# A minibinder at the surface of a DUF2147 domain

The target is a DUF2147 domain-containing protein from Bacteroidota: MILDKIRPVFFAILALAFFHSSSFAAGTDPLIGVWYNQDKDAKIEIYKCGEKFCGKIVWLKNPKDDAGKEKLDTKNPDKDLRSKPIMGINLLKGFTAEGDGEYEGGTIYNPKEGKTYSCELKLKKAGKQLKVRGYIGISLIGKTQYWDRAE

The starting design is a 71-residue minibinder: SEEEALRQIVIKALEEEGVDLTGKNPTLQELKKMAKEVLSNMFNYLNPGKKSKGTFTVALNSDSEEEDDEQ

A model of the two together, with the target as the first chain:
């Protein structure tokens, strides 16, 4: 009459629940953070600007001129920006993540020259170091610094 | 030649940066020196007269090739 309860198991999946499928918060890219340049005279905060990445100067070792006034962006090609401090300018603009810790398509601005270079970035040393390569023409012709994640 | 192709690439990049090479015929070595000078201040944001750290290269390799470090 009743004898075959073959239900040996209940691994009931109840657990439809869940969700630990690695919900990653948007905007937490390893490029984001504060970086100390190789010369150790500036800190650059990299942040997400729209869909791309930008970087602004948040600290300068020598922010003031010989008269004790803030150094201004006097060489900027845009005349309306020349009275603004160099502190807080967007040094890095327009980088797109390409995978494998590489970021391309951006630029680096040099306020001393008022000049903008093409630039590529690559995360190194498990995200503790950033290879920054500025170049002219194509990426073959360039100069590279290594920035350290600031503490 | 491969060297001549590289010379022309460097010439074009320097001219786009405003270097006038009209009527000149520099060697690749002279062009690399000019490009190094053009790039010498790239990372020097504030300190007049100081050279910034960093390594200049003219390289055909893609990723992180080890470079000649003059510094």
């Amino acid at each position: 009459m009743i004898l075959d309860k073959i239900r040996p198991v209940f691994f009931a999946i109840l657990a439809l629940a869940f969700f630990h499928s690695s919900s990653f918060a948007a905007g937490t890219d390893p490029l984001i953070g504060v970086w100390y340049n190789q010369d150790k005279d500036a800190k650059i905060e990299i942040y997400k600007c729209g869909e791309k990445f930008c970087g602004k100067i948040v600290w300068l070792k020598n922010p003031k001129d010989d008269a004790g006034k803030e150094k201004l962006d006097t060489k900027n090609p845009d005349k309306d920006l020349r009275s603004k401090p160099i502190m807080g300018i967007n040094l890095l603009k327009g980088f797109t993540a390409e995978g494998d810790g590489e970021y391309e398509g951006g630029t680096i601005y040099n306020p001393k020259e008022g000049k903008t270079y093409s630039c590529e970035l690559k995360l190194k040393k498990a995200g503790k170091q950033l290879k920054v390569r500025g170049y002219i023409g194509i990426s073959l012709i360039g100069k590279t610094q290594y920035w350290d994640r600031a503490e | 030649s491969e060297e001549e192709a590289l010379r022309q690439i460097v010439i074009k990049a320097l001219e786009e940066e405003g270097v006038d090479l009209t009527g000149k015929n520099p060697t690749l070595q002279e062009l690399k020196k000019m490009a190094k000078e053009v790039l010498s201040n790239m990372f020097n944001y504030l300190n007049p007269g100081k050279k910034s750290k960093g390594t200049f290269t003219v390289a055909l390799n893609s990723d992180s090739e080890e470079e000649d470090d003059e510094q």

The site is a set of target strands, including Tyr117 and the stretch from Ile141 to Gln145, bordered by loops carrying Lys112, Ile136 and Leu140. The binder meets it with two helices, a central loop and a short strand. All the structures and binding effects we discuss are computed, not measured. Each round mutates the parent sequence, our best design so far.

## The binder's strand and its neighbours

We begin with Ile9Leu + Ala59Tyr, and computed binding hardly moves. In helix 1, Leu9 trades target Ile138 for Leu140. Just past the strand, Tyr59 leans on target Arg133 and keeps its backbone pairing with Leu140. The parent stays.

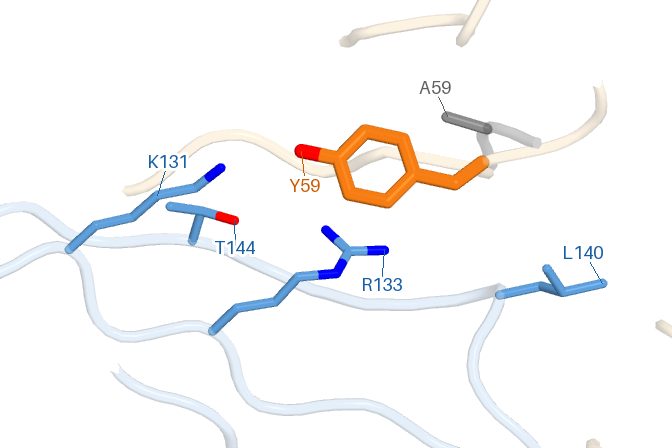
Ala59Tyr near target Arg133 and Leu140, with the old side chain gray, the new one orange and target residues blue. Here and below, any dashes link polar atoms that lie close in one sampled model; the description keeps to bonds found in a majority of the models.

Thr57Ser leaves predicted affinity level. Serine retains this strand position's hydrogen bonds to target Arg133 and Gly142, so threonine's methyl group seems dispensable. With no gain, we keep threonine.

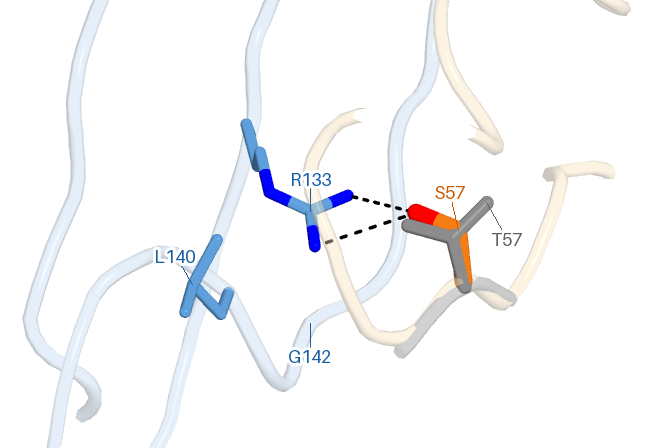
Thr57Ser with target Arg133, Leu140 and Gly142.

With Asn47Thr + Thr55Tyr, computed binding is essentially unchanged. The loop's Thr47 preserves a backbone hydrogen bond to target Lys112. Tyr55 still pairs with target Thr144 and adds contact with Tyr146, but the combination earns no place in the parent.

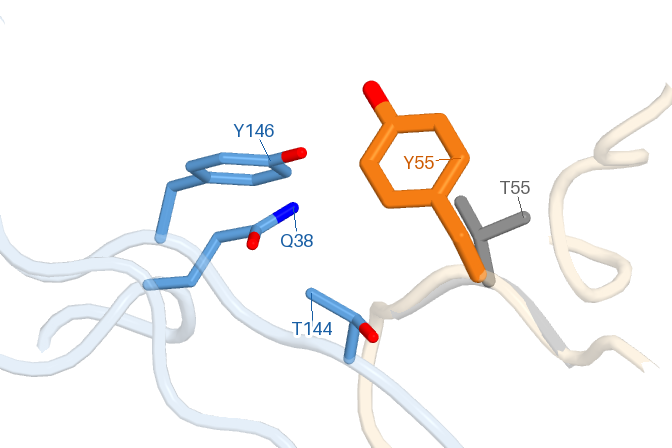
Thr55Tyr beside target Gln38, Thr144 and Tyr146.

## From helix 2 to the strand

Leu39Asn is predicted to weaken binding severely. In helix 2, leucine nestles against target Tyr117, Ile136, Ile141 and Gly142; with asparagine, no reliable bound arrangement emerges. A polar amide probably suits this greasy patch poorly, and leucine stays.

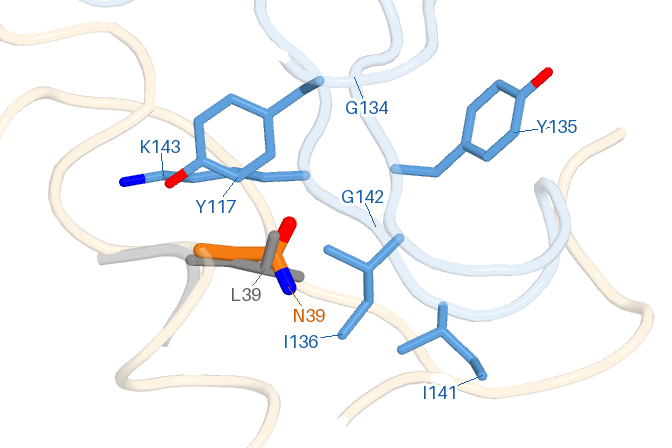
Leu39Asn among target Tyr117, Ile136, Ile141 and Gly142.

Asn44Gln makes no real difference to predicted affinity. Either amide rests against target Lys112 from the central loop, so extra length appears to offer nothing. We retain asparagine.

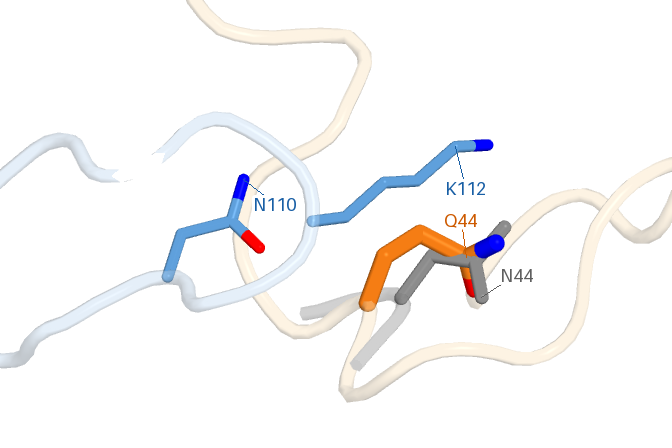
Asn44Gln near target Asn110 and Lys112.

For Ile9Lys + Leu39Glu, predicted affinity falls steeply. Both mutations put charge where hydrocarbon met the target, at Ile138 and in the Tyr117 patch, and the complex cannot be modelled with confidence. The previous mutation at 39 suggests that losing leucine could suffice, but Lys9 may contribute. We discard both.

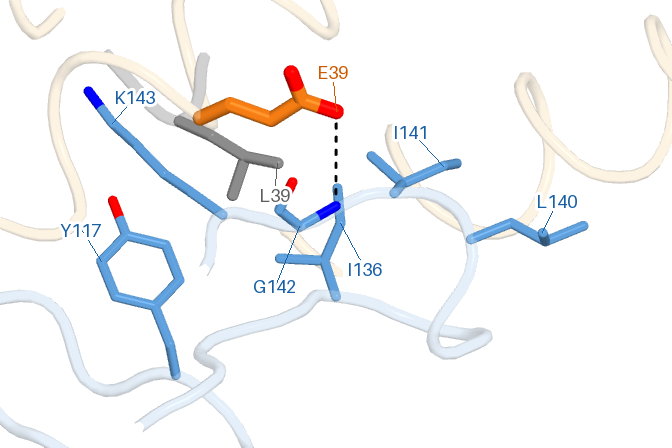
Leu39Glu amid target Tyr117, Ile136, Ile141 and Gly142.

Thr55Leu neither raises nor lowers computed binding appreciably. Like threonine and tyrosine, leucine pairs with target Thr144 through its backbone, which probably explains the tolerance. The parent is unchanged.

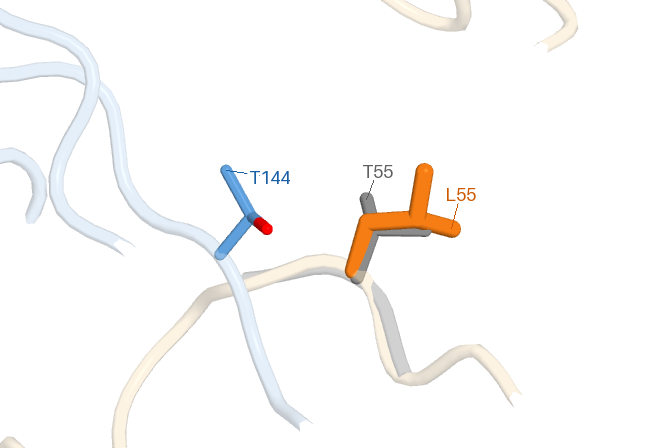
Thr55Leu opposite target Thr144.

Further along the strand, Val58Leu also leaves predicted affinity steady. Both hydrophobic side chains lie against target Ile141, and the larger finds no new partner. Valine remains.

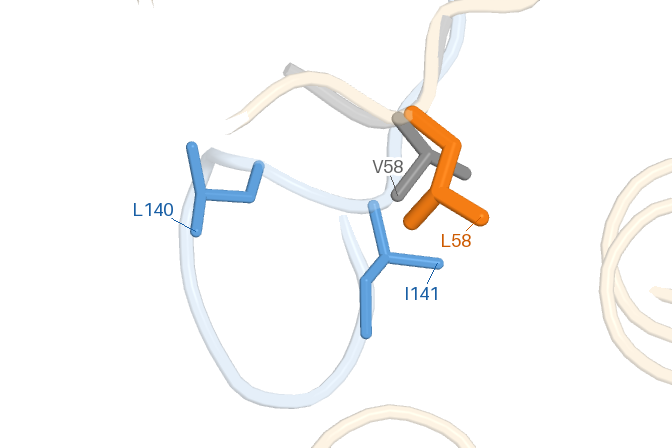
Val58Leu beside target Leu140 and Ile141.

## Helix 1 and other contacts around the site

Glu17Lys + Glu65Leu is predicted to destabilize the complex. In helix 1, Lys17 gives up a salt bridge with target Lys115, hydrogen-bonds to the Thr116 backbone and still touches Ile136. Position 65, in the tail, makes no lasting target contact either way. Charge reversal is a possible cause, but the pair cannot establish it. Neither is kept.

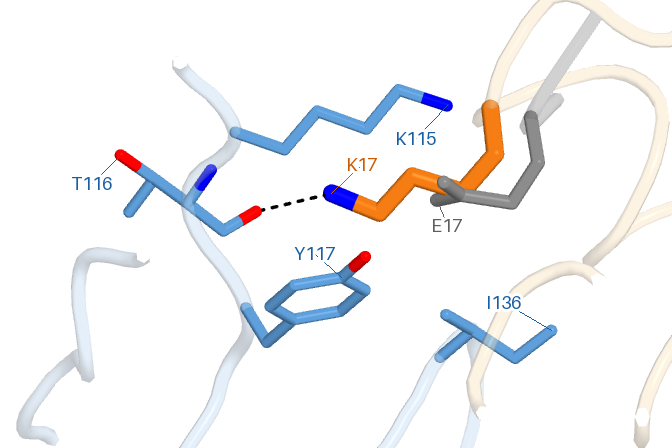
Glu17Lys with target Lys115, Thr116, Tyr117 and Ile136.

Computed binding goes down sharply with Ala13Trp + Asn41Tyr. Ala13 sits against target Ile136, while Asn41, in helix 2, touches target Glu113 and hydrogen-bonds through its backbone to Asn110. The mutant has no dependable modelled placement. Either large ring might crowd the interface, and we drop both.

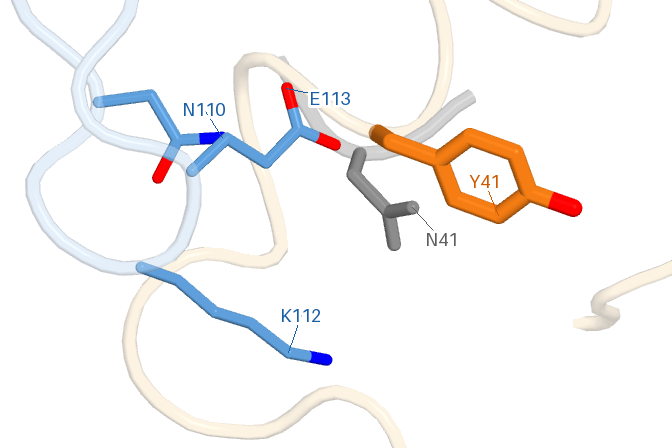
Asn41Tyr near target Asn110, Lys112 and Glu113.

Glu17Arg gives a predicted affinity comparable to the parent's, and is not adopted. Arginine also exchanges the salt bridge for the target's Thr116 backbone, and lies along Tyr117 as well as Ile136. That extra contact may compensate, but positive charge alone cannot explain the lysine round.

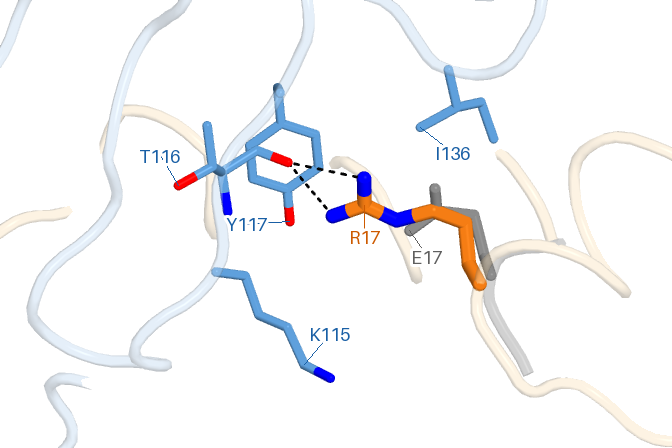
Glu17Arg with target Lys115, Thr116, Tyr117 and Ile136.

With Phe56Tyr, predicted affinity is lower. This strand phenylalanine only grazes target residues 141 to 143, whereas tyrosine settles against Lys143. Other contacts form too, but binder Leu39 loses target Tyr117. That disturbance may outweigh the additions, so we keep phenylalanine.

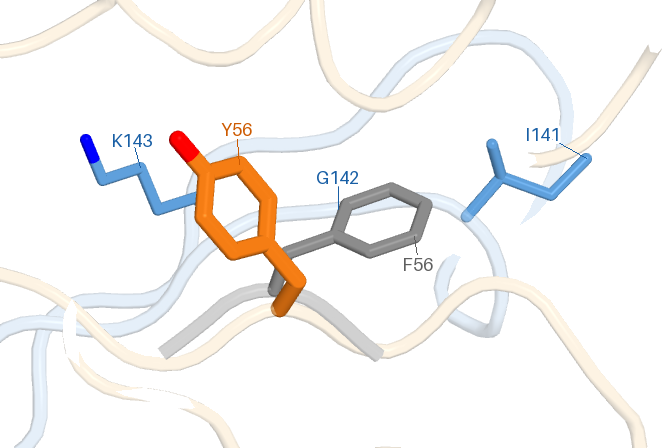
Phe56Tyr alongside target Ile141, Gly142 and Lys143.

## The central loop and the interface rim

Asn44Asp + Ala59Ser is predicted to strengthen binding, and becomes the parent. Asp44 adds a salt bridge to its contact with target Lys112, while Ser59 keeps the backbone pairing with Leu140. Nearby, binder Leu46 shifts from target Leu60 to Lys112, and binder Asn47 and Lys50 gain hydrogen bonds. Charge pairing is a plausible explanation, since neutral glutamine at 44 did not help, but neither mutation is tested alone.

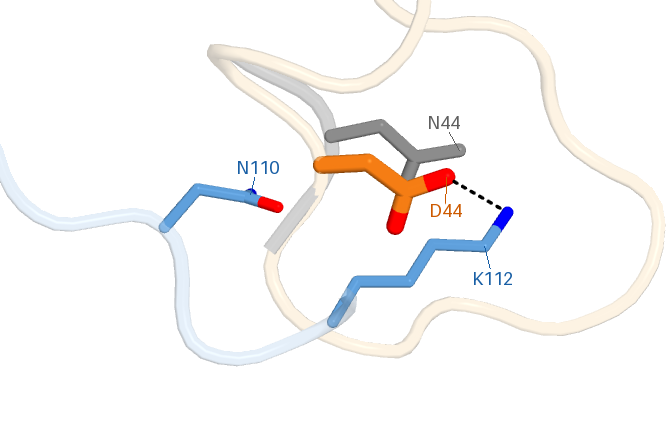
Asn44Asp near target Asn110 and Lys112.

With Tyr45Leu, predicted affinity rises, and we carry it forward. Tyrosine touched target Ala42, Leu91 and Pro111; leucine keeps Pro111 and picks up Ile57. Binder Met42 gains contact with target Lys143, although binder residues 47, 50 and 52 lose hydrogen bonds. The branched hydrocarbon may simply fit this nonpolar recess better than the ring.

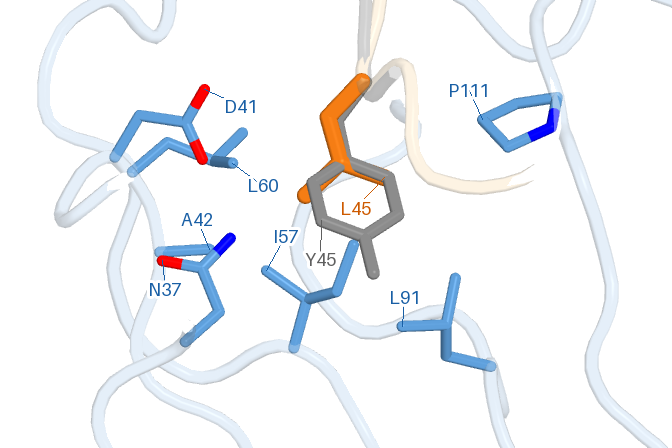
Tyr45Leu among target Ala42, Ile57, Leu91 and Pro111.

Glu16Asp has little effect on computed binding. This helix 1 glutamate merely brushes target Gly137, and the shorter aspartate has no persistent partner. Binder Leu45 also loses target Ile57, without evident cost. We leave Glu16 in place.

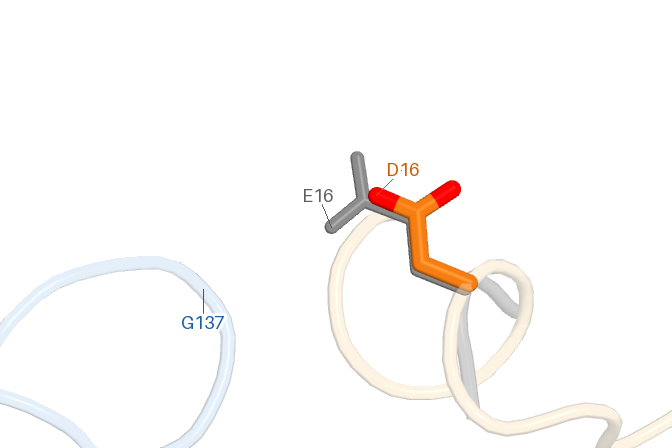
Glu16Asp near target Gly137.

Predicted affinity holds steady for Glu17Gln + Phe43Tyr. Gln17 loses the salt bridge but still meets target Ile136. In the loop, Phe43 lies among target Ile108, Val132 and residues 143 to 145; tyrosine stays there and hydrogen-bonds to the backbone of Val132, Gly134 and Lys143. Gains and losses may cancel, and the parent stands.

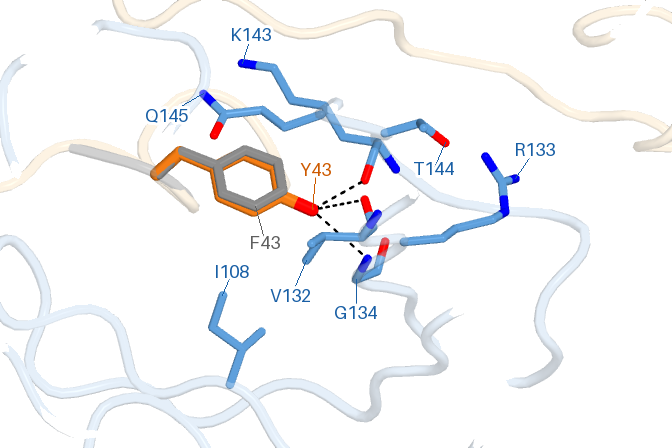
Phe43Tyr surrounded by target Ile108, Val132, Gly134, Lys143 and Gln145.

Leu45Val + Lys50Glu is predicted to destabilize the complex greatly. Valine only skims target Ile57 and Pro111, where leucine made firm contact. Loop position 50 stays peripheral, grazing target Asp39 before and Lys112 after. An underfilled recess seems likely, though the charge reversal could also matter. Both are set aside.

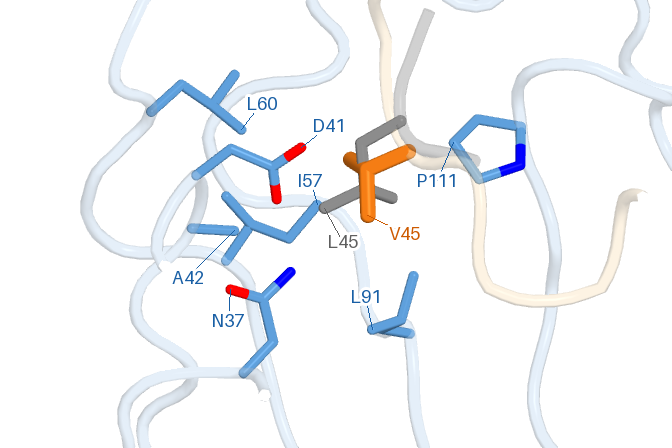
Leu45Val among target Ile57, Leu60 and Pro111.

With Asn47Leu, computed binding goes down. In this parent, Asn47 hydrogen-bonds to target Asp41 and Lys71; leucine can only rest against Asp41 and Asn62. Together with the earlier tolerance of threonine, this suggests a preference for a polar side chain. Asparagine stays.

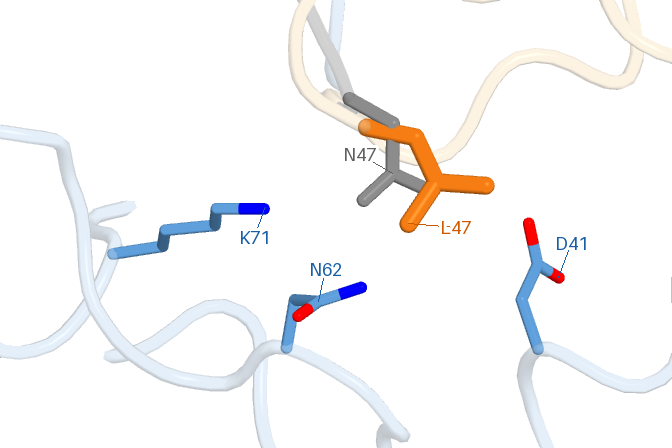
Asn47Leu with target Asp41, Asn62 and Lys71.

## What the target asks of a binder

The best design carries Asn44Asp + Tyr45Leu + Ala59Ser. Its predicted affinity is far higher than the starting design's, and its interface is modelled with confidence.

Its sequence is: SEEEALRQIVIKALEEEGVDLTGKNPTLQELKKMAKEVLSNMFDLLNPGKKSKGTFTVSLNSDSEEEDDEQ

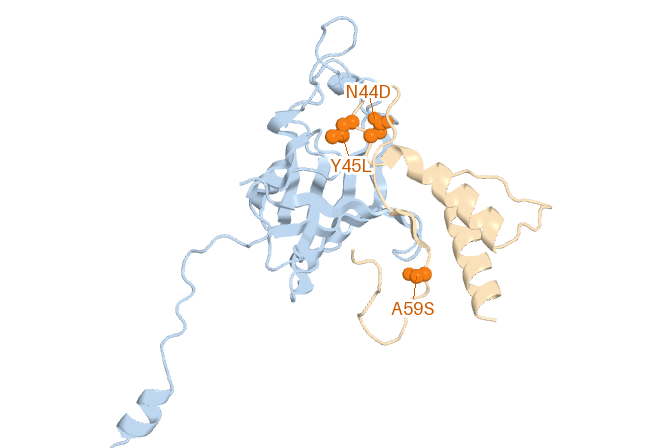
The final complex, with the target pale blue, the binder pale orange and side chains that differ from the start as orange spheres.

The predictions favor a hydrophobic centre: binder Leu39 against target Tyr117 and Ile141, Met42 and an aromatic residue at 43 near target Ile108, and leucine at 45 beside target Pro111. Around it, they favor polar partners: Asp44 facing target Lys112, as introduced with Ser59, and Asn47 facing target Asp41 and Lys71.

The binder's strand and the adjoining position 59 pair with the target through backbone, and accept varied side chains at 55, 57, 58 and 59. In helix 1, position 17 can do without its salt bridge.

The predictions argue against polar or charged residues at 39, tyrosine at 56 and leucine at 47. On the less certain evidence of paired mutations, they also discourage shrinking 45 to valine, placing large rings at 13 and 41, and combining Lys17 with Leu65.